The starting design is an antibody Fv that sits against a largely helical patch of an SRPBCC family protein from Paracoccaceae, with its loops also reaching neighbouring target loops. All structures and outcomes here come from a structural model and, though plausible, remain untested predictions.

Target: MPSPDLAHMTAILAEVPAAFAFALLSEPAFVGGWSLGSMGLTEVAEGVYRGTSLFDGSAAHVDIRPVPALGLIDFGVGTLAARTPRIYIRVTPGPDLGHPEGRCQIALHALRAAGSPDERWARTCITHETEILLIKAQLETAFAGTGG

Starting design: VH: DVQLQESGPSLVKPSQTLSLTCSVTGDSTTLYFWSWIRKFPGNRLEYMGYVGSSGLPFYNPSLKSRISITRDTSKNQYYLDLNSVTTEDTATYYCANLYMGYWGQGTLVTVSA VL: DIVLTQSPATLSVTPGNSVSLSCRASQSVSNYLHWYQQKSHESPRLLIKAASERASGIPSRFSGSGSGTDFTLSINSVETEDFGMYFCQQLLDFQLTFGGGTKLEIK

Numbering runs sequentially along each chain. Heavy-chain Tyr32, Phe33 and Tyr99 cover a hydrophobic surface that includes target Phe20, Leu24, Phe30 and Phe143, while heavy-chain Ser53 and Ser54 hydrogen-bond to target Glu27. Light-chain Tyr32 and Phe94 extend the interface toward target Pro17 and Phe22.

The first mutant has light-chain asparagine in place of Ser28, arginine in place of Tyr32 and tyrosine in place of His34. Ser28 touches target Glu101, and His34 has no steady partner. Tyr32 lies against target Val16, Pro17, Gly102 and Phe143 and hydrogen-bonds to the Glu15 and Gly102 backbones. The mutant comes out far behind the start in the prediction. It cannot be placed reliably, perhaps because arginine fits the largely nonpolar tyrosine site poorly.

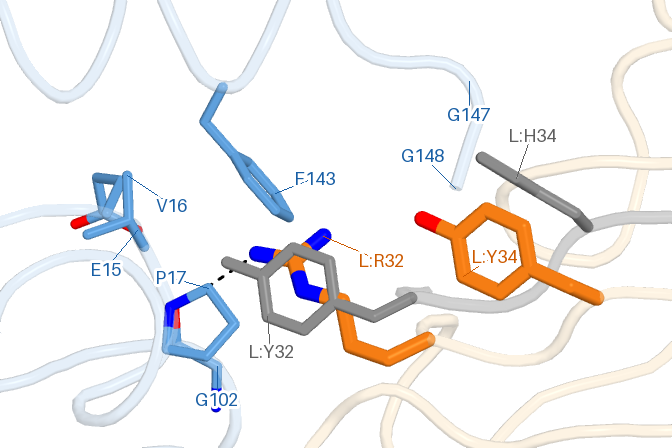
Light-chain arginine in place of Tyr32 and tyrosine in place of His34, with old side chains gray, new ones orange and target residues, including Pro17 and Phe143, blue. Here and below, any dashes link polar atoms that lie close in one sampled model; the discussion ignores those that don't recur across predictions.

Next come valine in place of heavy-chain Phe58 and, in the light chain, isoleucine in place of Phe94 and asparagine in place of Gln95. Only Phe94 steadily touches the target, at Ala19 and Phe22. This mutant is inferior to the start by the score. Its placement is uncertain, though losing the ring beside target Phe22 may contribute.

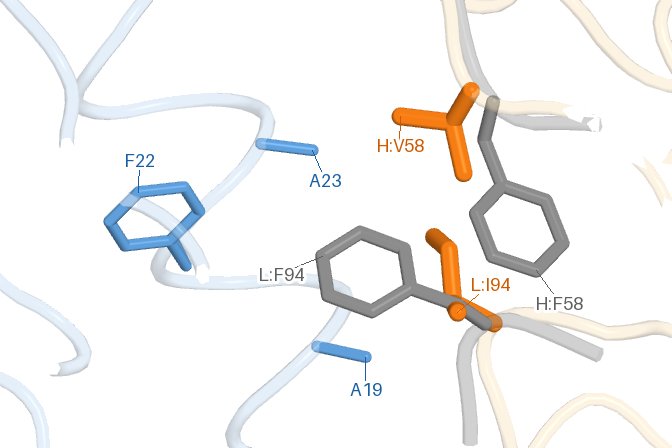
Isoleucine in place of light-chain Phe94 and valine in place of heavy-chain Phe58, with target Ala19 and Phe22.

A heavy-chain mutant carries asparagine in place of Gly52, phenylalanine in place of Tyr99 and proline in place of Met100. Gly52 grazes target Glu27, Tyr99 meets target Phe20 and Phe143, and Met100 meets target Gly145 and Thr146. The edits are predicted to destabilize the complex greatly. No dependable arrangement emerges; removing a glycine and adding a proline could distort both loops.

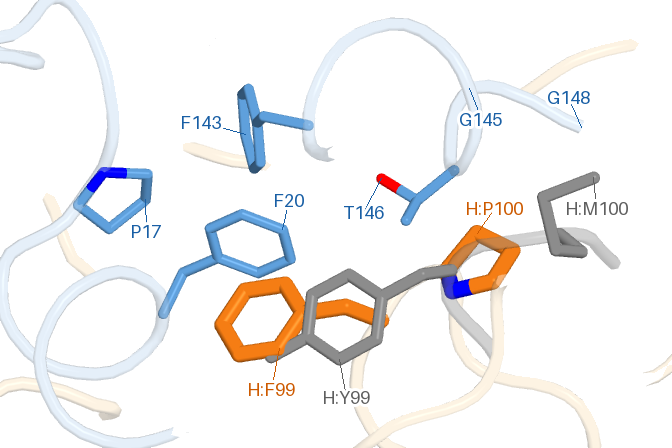
Heavy-chain phenylalanine in place of Tyr99 and proline in place of Met100, with target Phe20, Phe143 and Thr146.

Light-chain aspartate in place of Ser28 and lysine in place of Leu92 alter two neighbours of target Glu101. By the score, the pair is far inferior, and the start remains the current lead. The new contacts are unresolved, but aspartate may repel the glutamate.

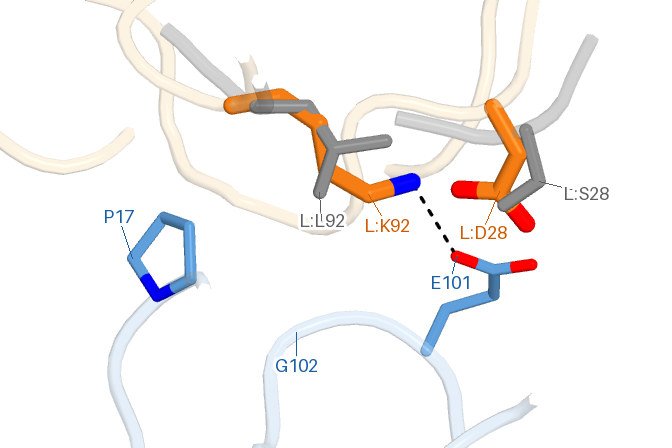
Light-chain lysine in place of Leu92 and aspartate in place of Ser28, with target Glu101.

A single edit puts asparagine in place of heavy-chain Ser53, which hydrogen-bonds to target Glu27 through both backbone and side chain. It is predicted to stabilize the complex, and the mutant becomes the current lead. Only the backbone bond persists, so the contacts do not explain the gain.

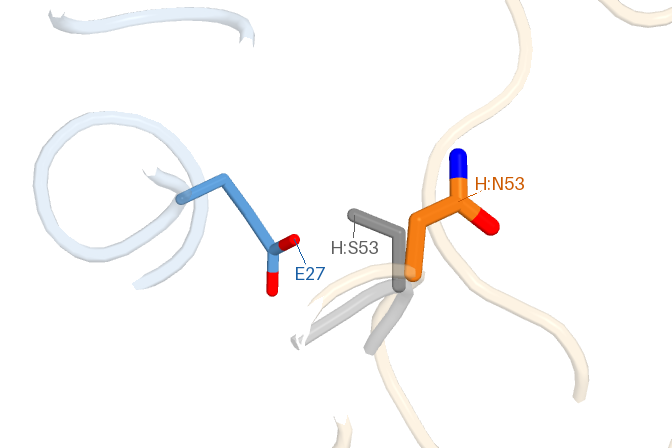
Asparagine in place of heavy-chain Ser53, beside target Glu27.

Onto this lead go heavy-chain tyrosine in place of Leu98, histidine in place of Tyr99 and serine in place of Gly101. Of the old residues, only Tyr99 has steady partners, target Phe20 and Phe143. The mutant comes out behind in the prediction. His99 keeps both partners and adds target Gly148, and Tyr98 reaches target Phe20. However, heavy-chain Phe33 loses target Phe20 and light-chain Phe94 loses target Phe22, which may outweigh the gains.

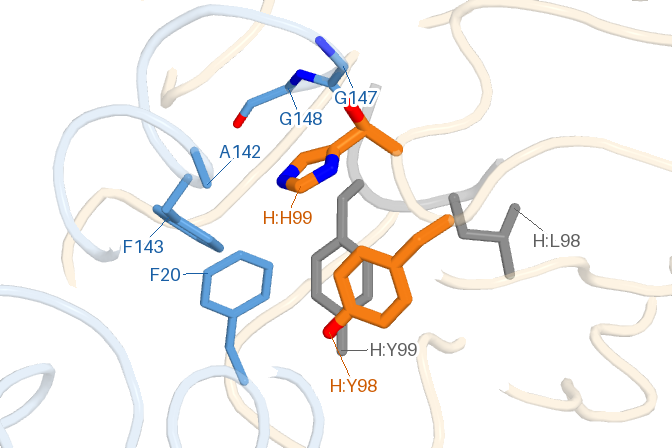
Heavy-chain histidine in place of Tyr99 and tyrosine in place of Leu98, with target Phe20 and Phe143.

Another heavy-chain mutant combines isoleucine in place of Leu31, leucine in place of Phe33 and tyrosine in place of Leu98. Phe33 contacts target Phe20, Ala23, Leu24 and Glu27, whereas neither old leucine has a steady partner. The combination is far superior by the score and becomes the current lead. Leu33 keeps all those contacts except Phe20, which Tyr98 takes over. Heavy-chain Tyr32 gains target Ala29, and Ile31 has no steady contact. The smaller Leu33 may make room for Tyr98, although no edit is isolated.

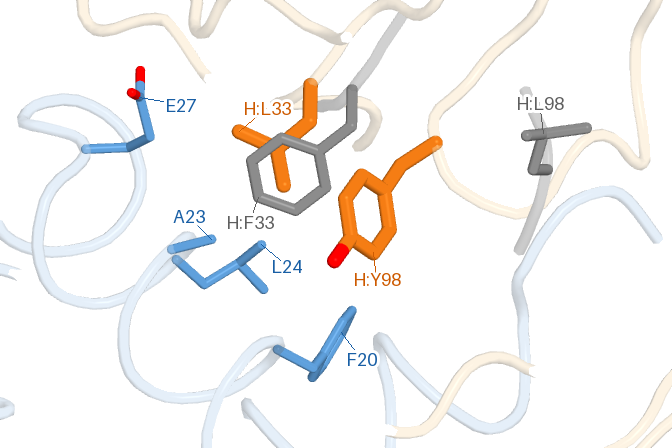
Heavy-chain leucine in place of Phe33 and tyrosine in place of Leu98, with target Phe20, Ala23 and Leu24.

Heavy-chain phenylalanine in place of Tyr32 is then paired with lysine in place of Tyr102. Tyr32 rests on target Leu24, Ala29 and Phe30, and Tyr102 brushes target Gly147 and Gly148. The pair is predicted to destabilize the complex. Phe32 keeps the same partners and Lys102 still brushes Gly148, leaving the decline largely unexplained.

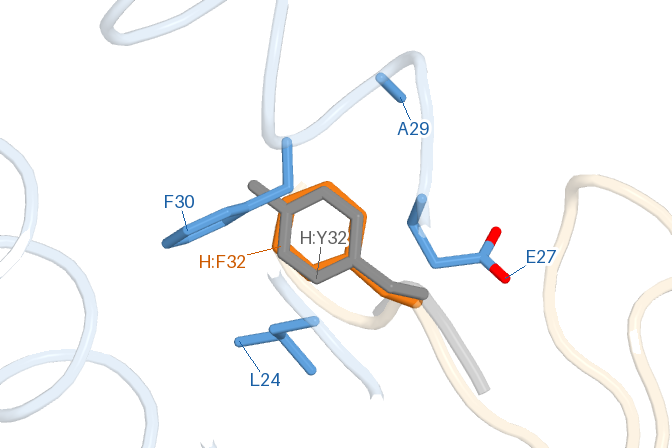
Phenylalanine in place of heavy-chain Tyr32, with target Leu24, Ala29 and Phe30.

Glutamate in place of heavy-chain Tyr32 alters that same site, together with glutamate in place of light-chain Ser56, which grazes target Gly148. The prediction puts this mutant far behind. Glu56 has no steady partner, while Glu32 retains only target Leu24 and sits near target Glu27. Lost hydrophobic contact and charge repulsion are likely causes.

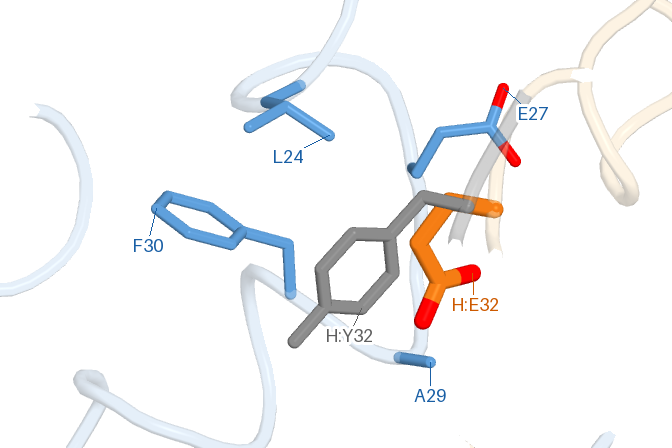
Glutamate in place of heavy-chain Tyr32, with target Leu24 and Glu27.

The next mutant has aspartate in place of heavy-chain Tyr99, which now touches target Phe20, Phe143 and Thr146. It also has light-chain aspartate in place of Ser30, beside target Glu101, and threonine in place of Tyr32, against target Pro17 and Phe143. It is far inferior by the score. The model finds no reliable placement, plausibly because two rings are lost and acid is added near a glutamate.

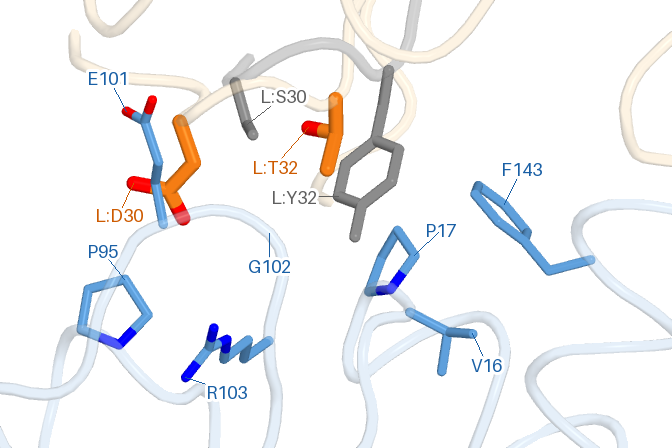
Light-chain threonine in place of Tyr32 and aspartate in place of Ser30, with target Pro17, Glu101 and Phe143.

Phenylalanine returns in place of heavy-chain Leu33, alongside light-chain arginine in place of Leu91 and threonine in place of Phe94. Leu33 meets target Ala23, Leu24 and Glu27, Leu91 grazes target Pro17, and Phe94 covers target Ala19 and Phe22. These edits are predicted to destabilize the complex severely. The geometry is uncertain; crowding near heavy-chain Tyr98 and polar groups on nonpolar surface could both contribute.

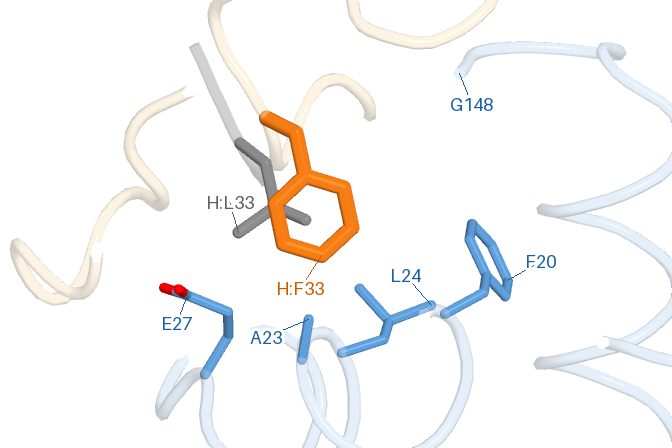
Phenylalanine in place of heavy-chain Leu33, with target Phe20, Ala23 and Leu24.

Isoleucine in place of light-chain Tyr32 is tested alone. In the current lead, that tyrosine contacts target Val16, Pro17, Gly102 and Phe143 and hydrogen-bonds to the Gly102 backbone. The mutant comes out behind in the prediction. Isoleucine reaches only Pro17 and Phe143, and light-chain Ser28 loses a hydrogen bond to target Glu101. Hydrophobicity alone apparently cannot replace tyrosine's reach and hydroxyl.

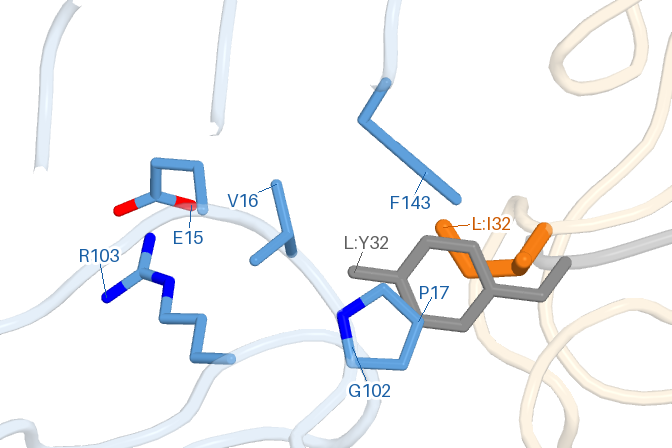
Isoleucine in place of light-chain Tyr32, with target Pro17, Gly102 and Phe143.

Light-chain phenylalanine in place of the same Tyr32 comes with asparagine in place of His34, which lacks a steady partner, and isoleucine in place of Leu92, which now skims target Pro17 and Ala19. By the score, the mutant is far inferior. Phe32 preserves the ring contacts without the hydrogen bond, Ile92 meets target Glu101 and Gly102, and light-chain Phe94 loses target Phe22. Isoleucine at position 32 also lacks a hydroxyl yet costs less, so the accompanying edits may share responsibility.

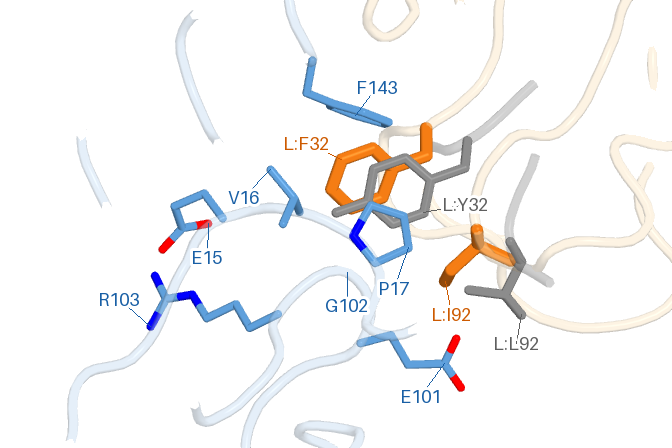
Light-chain phenylalanine in place of Tyr32 and isoleucine in place of Leu92, with target Pro17, Glu101 and Gly102.

Phenylalanine in place of light-chain Leu91 enlarges a residue in glancing contact with target Pro17. The edit is predicted to destabilize the complex greatly. The ring reaches target Phe143, but light-chain Tyr32 loses target Val16 and light-chain Phe94 loses target Phe22, suggesting that the bulk displaces its neighbours.

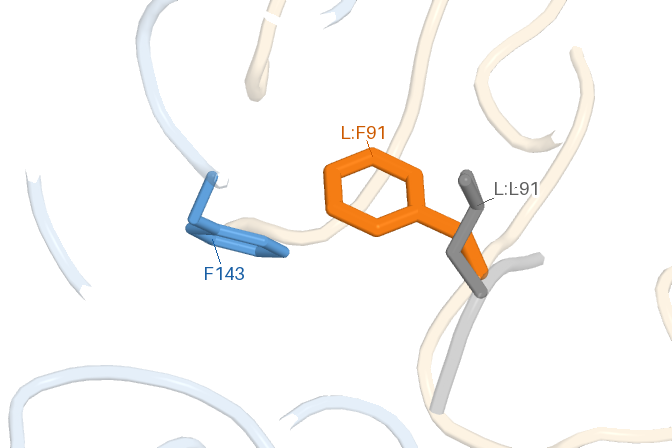
Phenylalanine in place of light-chain Leu91, beside target Phe143.

Heavy-chain tyrosine in place of Leu33 and aspartate in place of Leu56 follow. Leu33 lies on target Ala23, Leu24 and Glu27, and Leu56 on target Pro66. This mutant comes out far behind in the prediction. It has no trustworthy placement; tyrosine may crowd the helix, and aspartate probably suits the nonpolar proline poorly.

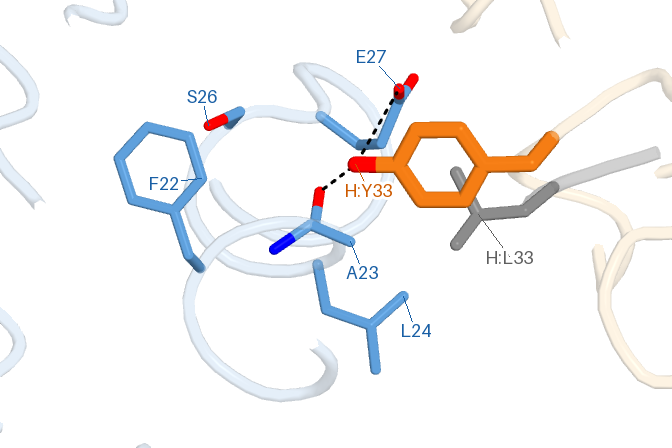
Tyrosine in place of heavy-chain Leu33, with target Ala23, Leu24 and Glu27.

Heavy-chain asparagine in place of Thr30 is combined with histidine in place of Tyr99. Thr30 has no steady partner, while Tyr99 touches target Phe20, Phe143 and Thr146. The mutant is superior by the score and becomes the current lead. His99 retains those contacts and adds a hydrogen bond to the Phe143 backbone, a bond absent from the earlier histidine mutant. That may explain the gain, although Asn30, without steady target contact, could act indirectly.

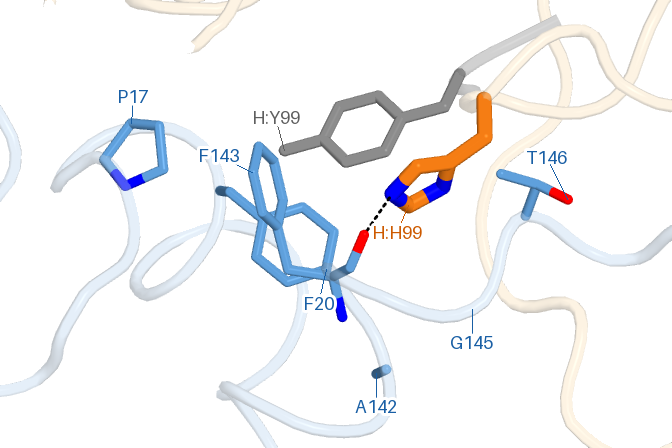
Histidine in place of heavy-chain Tyr99, with target Phe20, Phe143 and Thr146.

This mutant is the best overall and comes out far ahead of the start in the prediction, with a confidently modelled interface. It carries heavy-chain Asn30, Ile31, Leu33, Asn53, Tyr98 and His99, and an unchanged light chain.

Final design: VH: DVQLQESGPSLVKPSQTLSLTCSVTGDSTNIYLWSWIRKFPGNRLEYMGYVGNSGLPFYNPSLKSRISITRDTSKNQYYLDLNSVTTEDTATYYCANYHMGYWGQGTLVTVSA VL: DIVLTQSPATLSVTPGNSVSLSCRASQSVSNYLHWYQQKSHESPRLLIKAASERASGIPSRFSGSGSGTDFTLSINSVETEDFGMYFCQQLLDFQLTFGGGTKLEIK

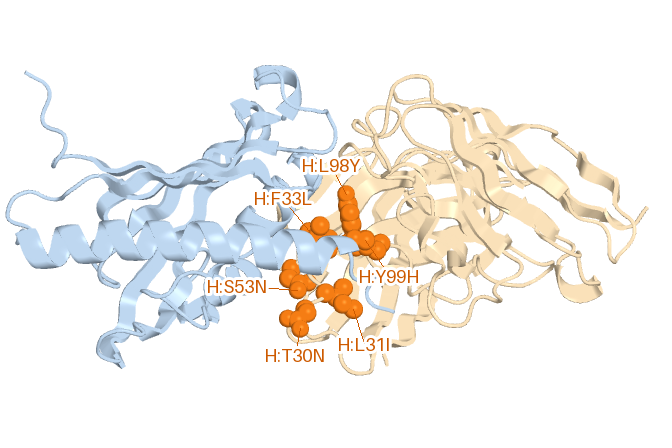
The final complex, with the target pale blue, the binder pale orange and side chains that differ from the start as orange spheres.

Against this target, the predictions favor closely fitted hydrophobic contacts edged with neutral hydrogen-bonding groups. In the heavy chain, that means an aromatic residue at 32 over target Leu24 and Phe30, and a compact leucine at 33 paired with tyrosine at 98, which covers target Phe20. Heavy-chain His99 supplies a ring that can bond to the target Phe143 backbone, Asn53 and Ser54 engage target Glu27, and Leu56 covers target Pro66.

In the light chain, they favor tyrosine at 32 for both ring contact and bonds to the target backbone, phenylalanine at 94 against target Ala19 and Phe22, and small neutral residues at 28 and 30 beside target Glu101. Light-chain Lys49 adds a bond to the target Ala144 backbone. The predictions disfavor extra bulk at light-chain 91 and, on the evidence of combined edits, acidic residues near target Glu27 or Glu101 and a large ring at heavy-chain 33 alongside Tyr98.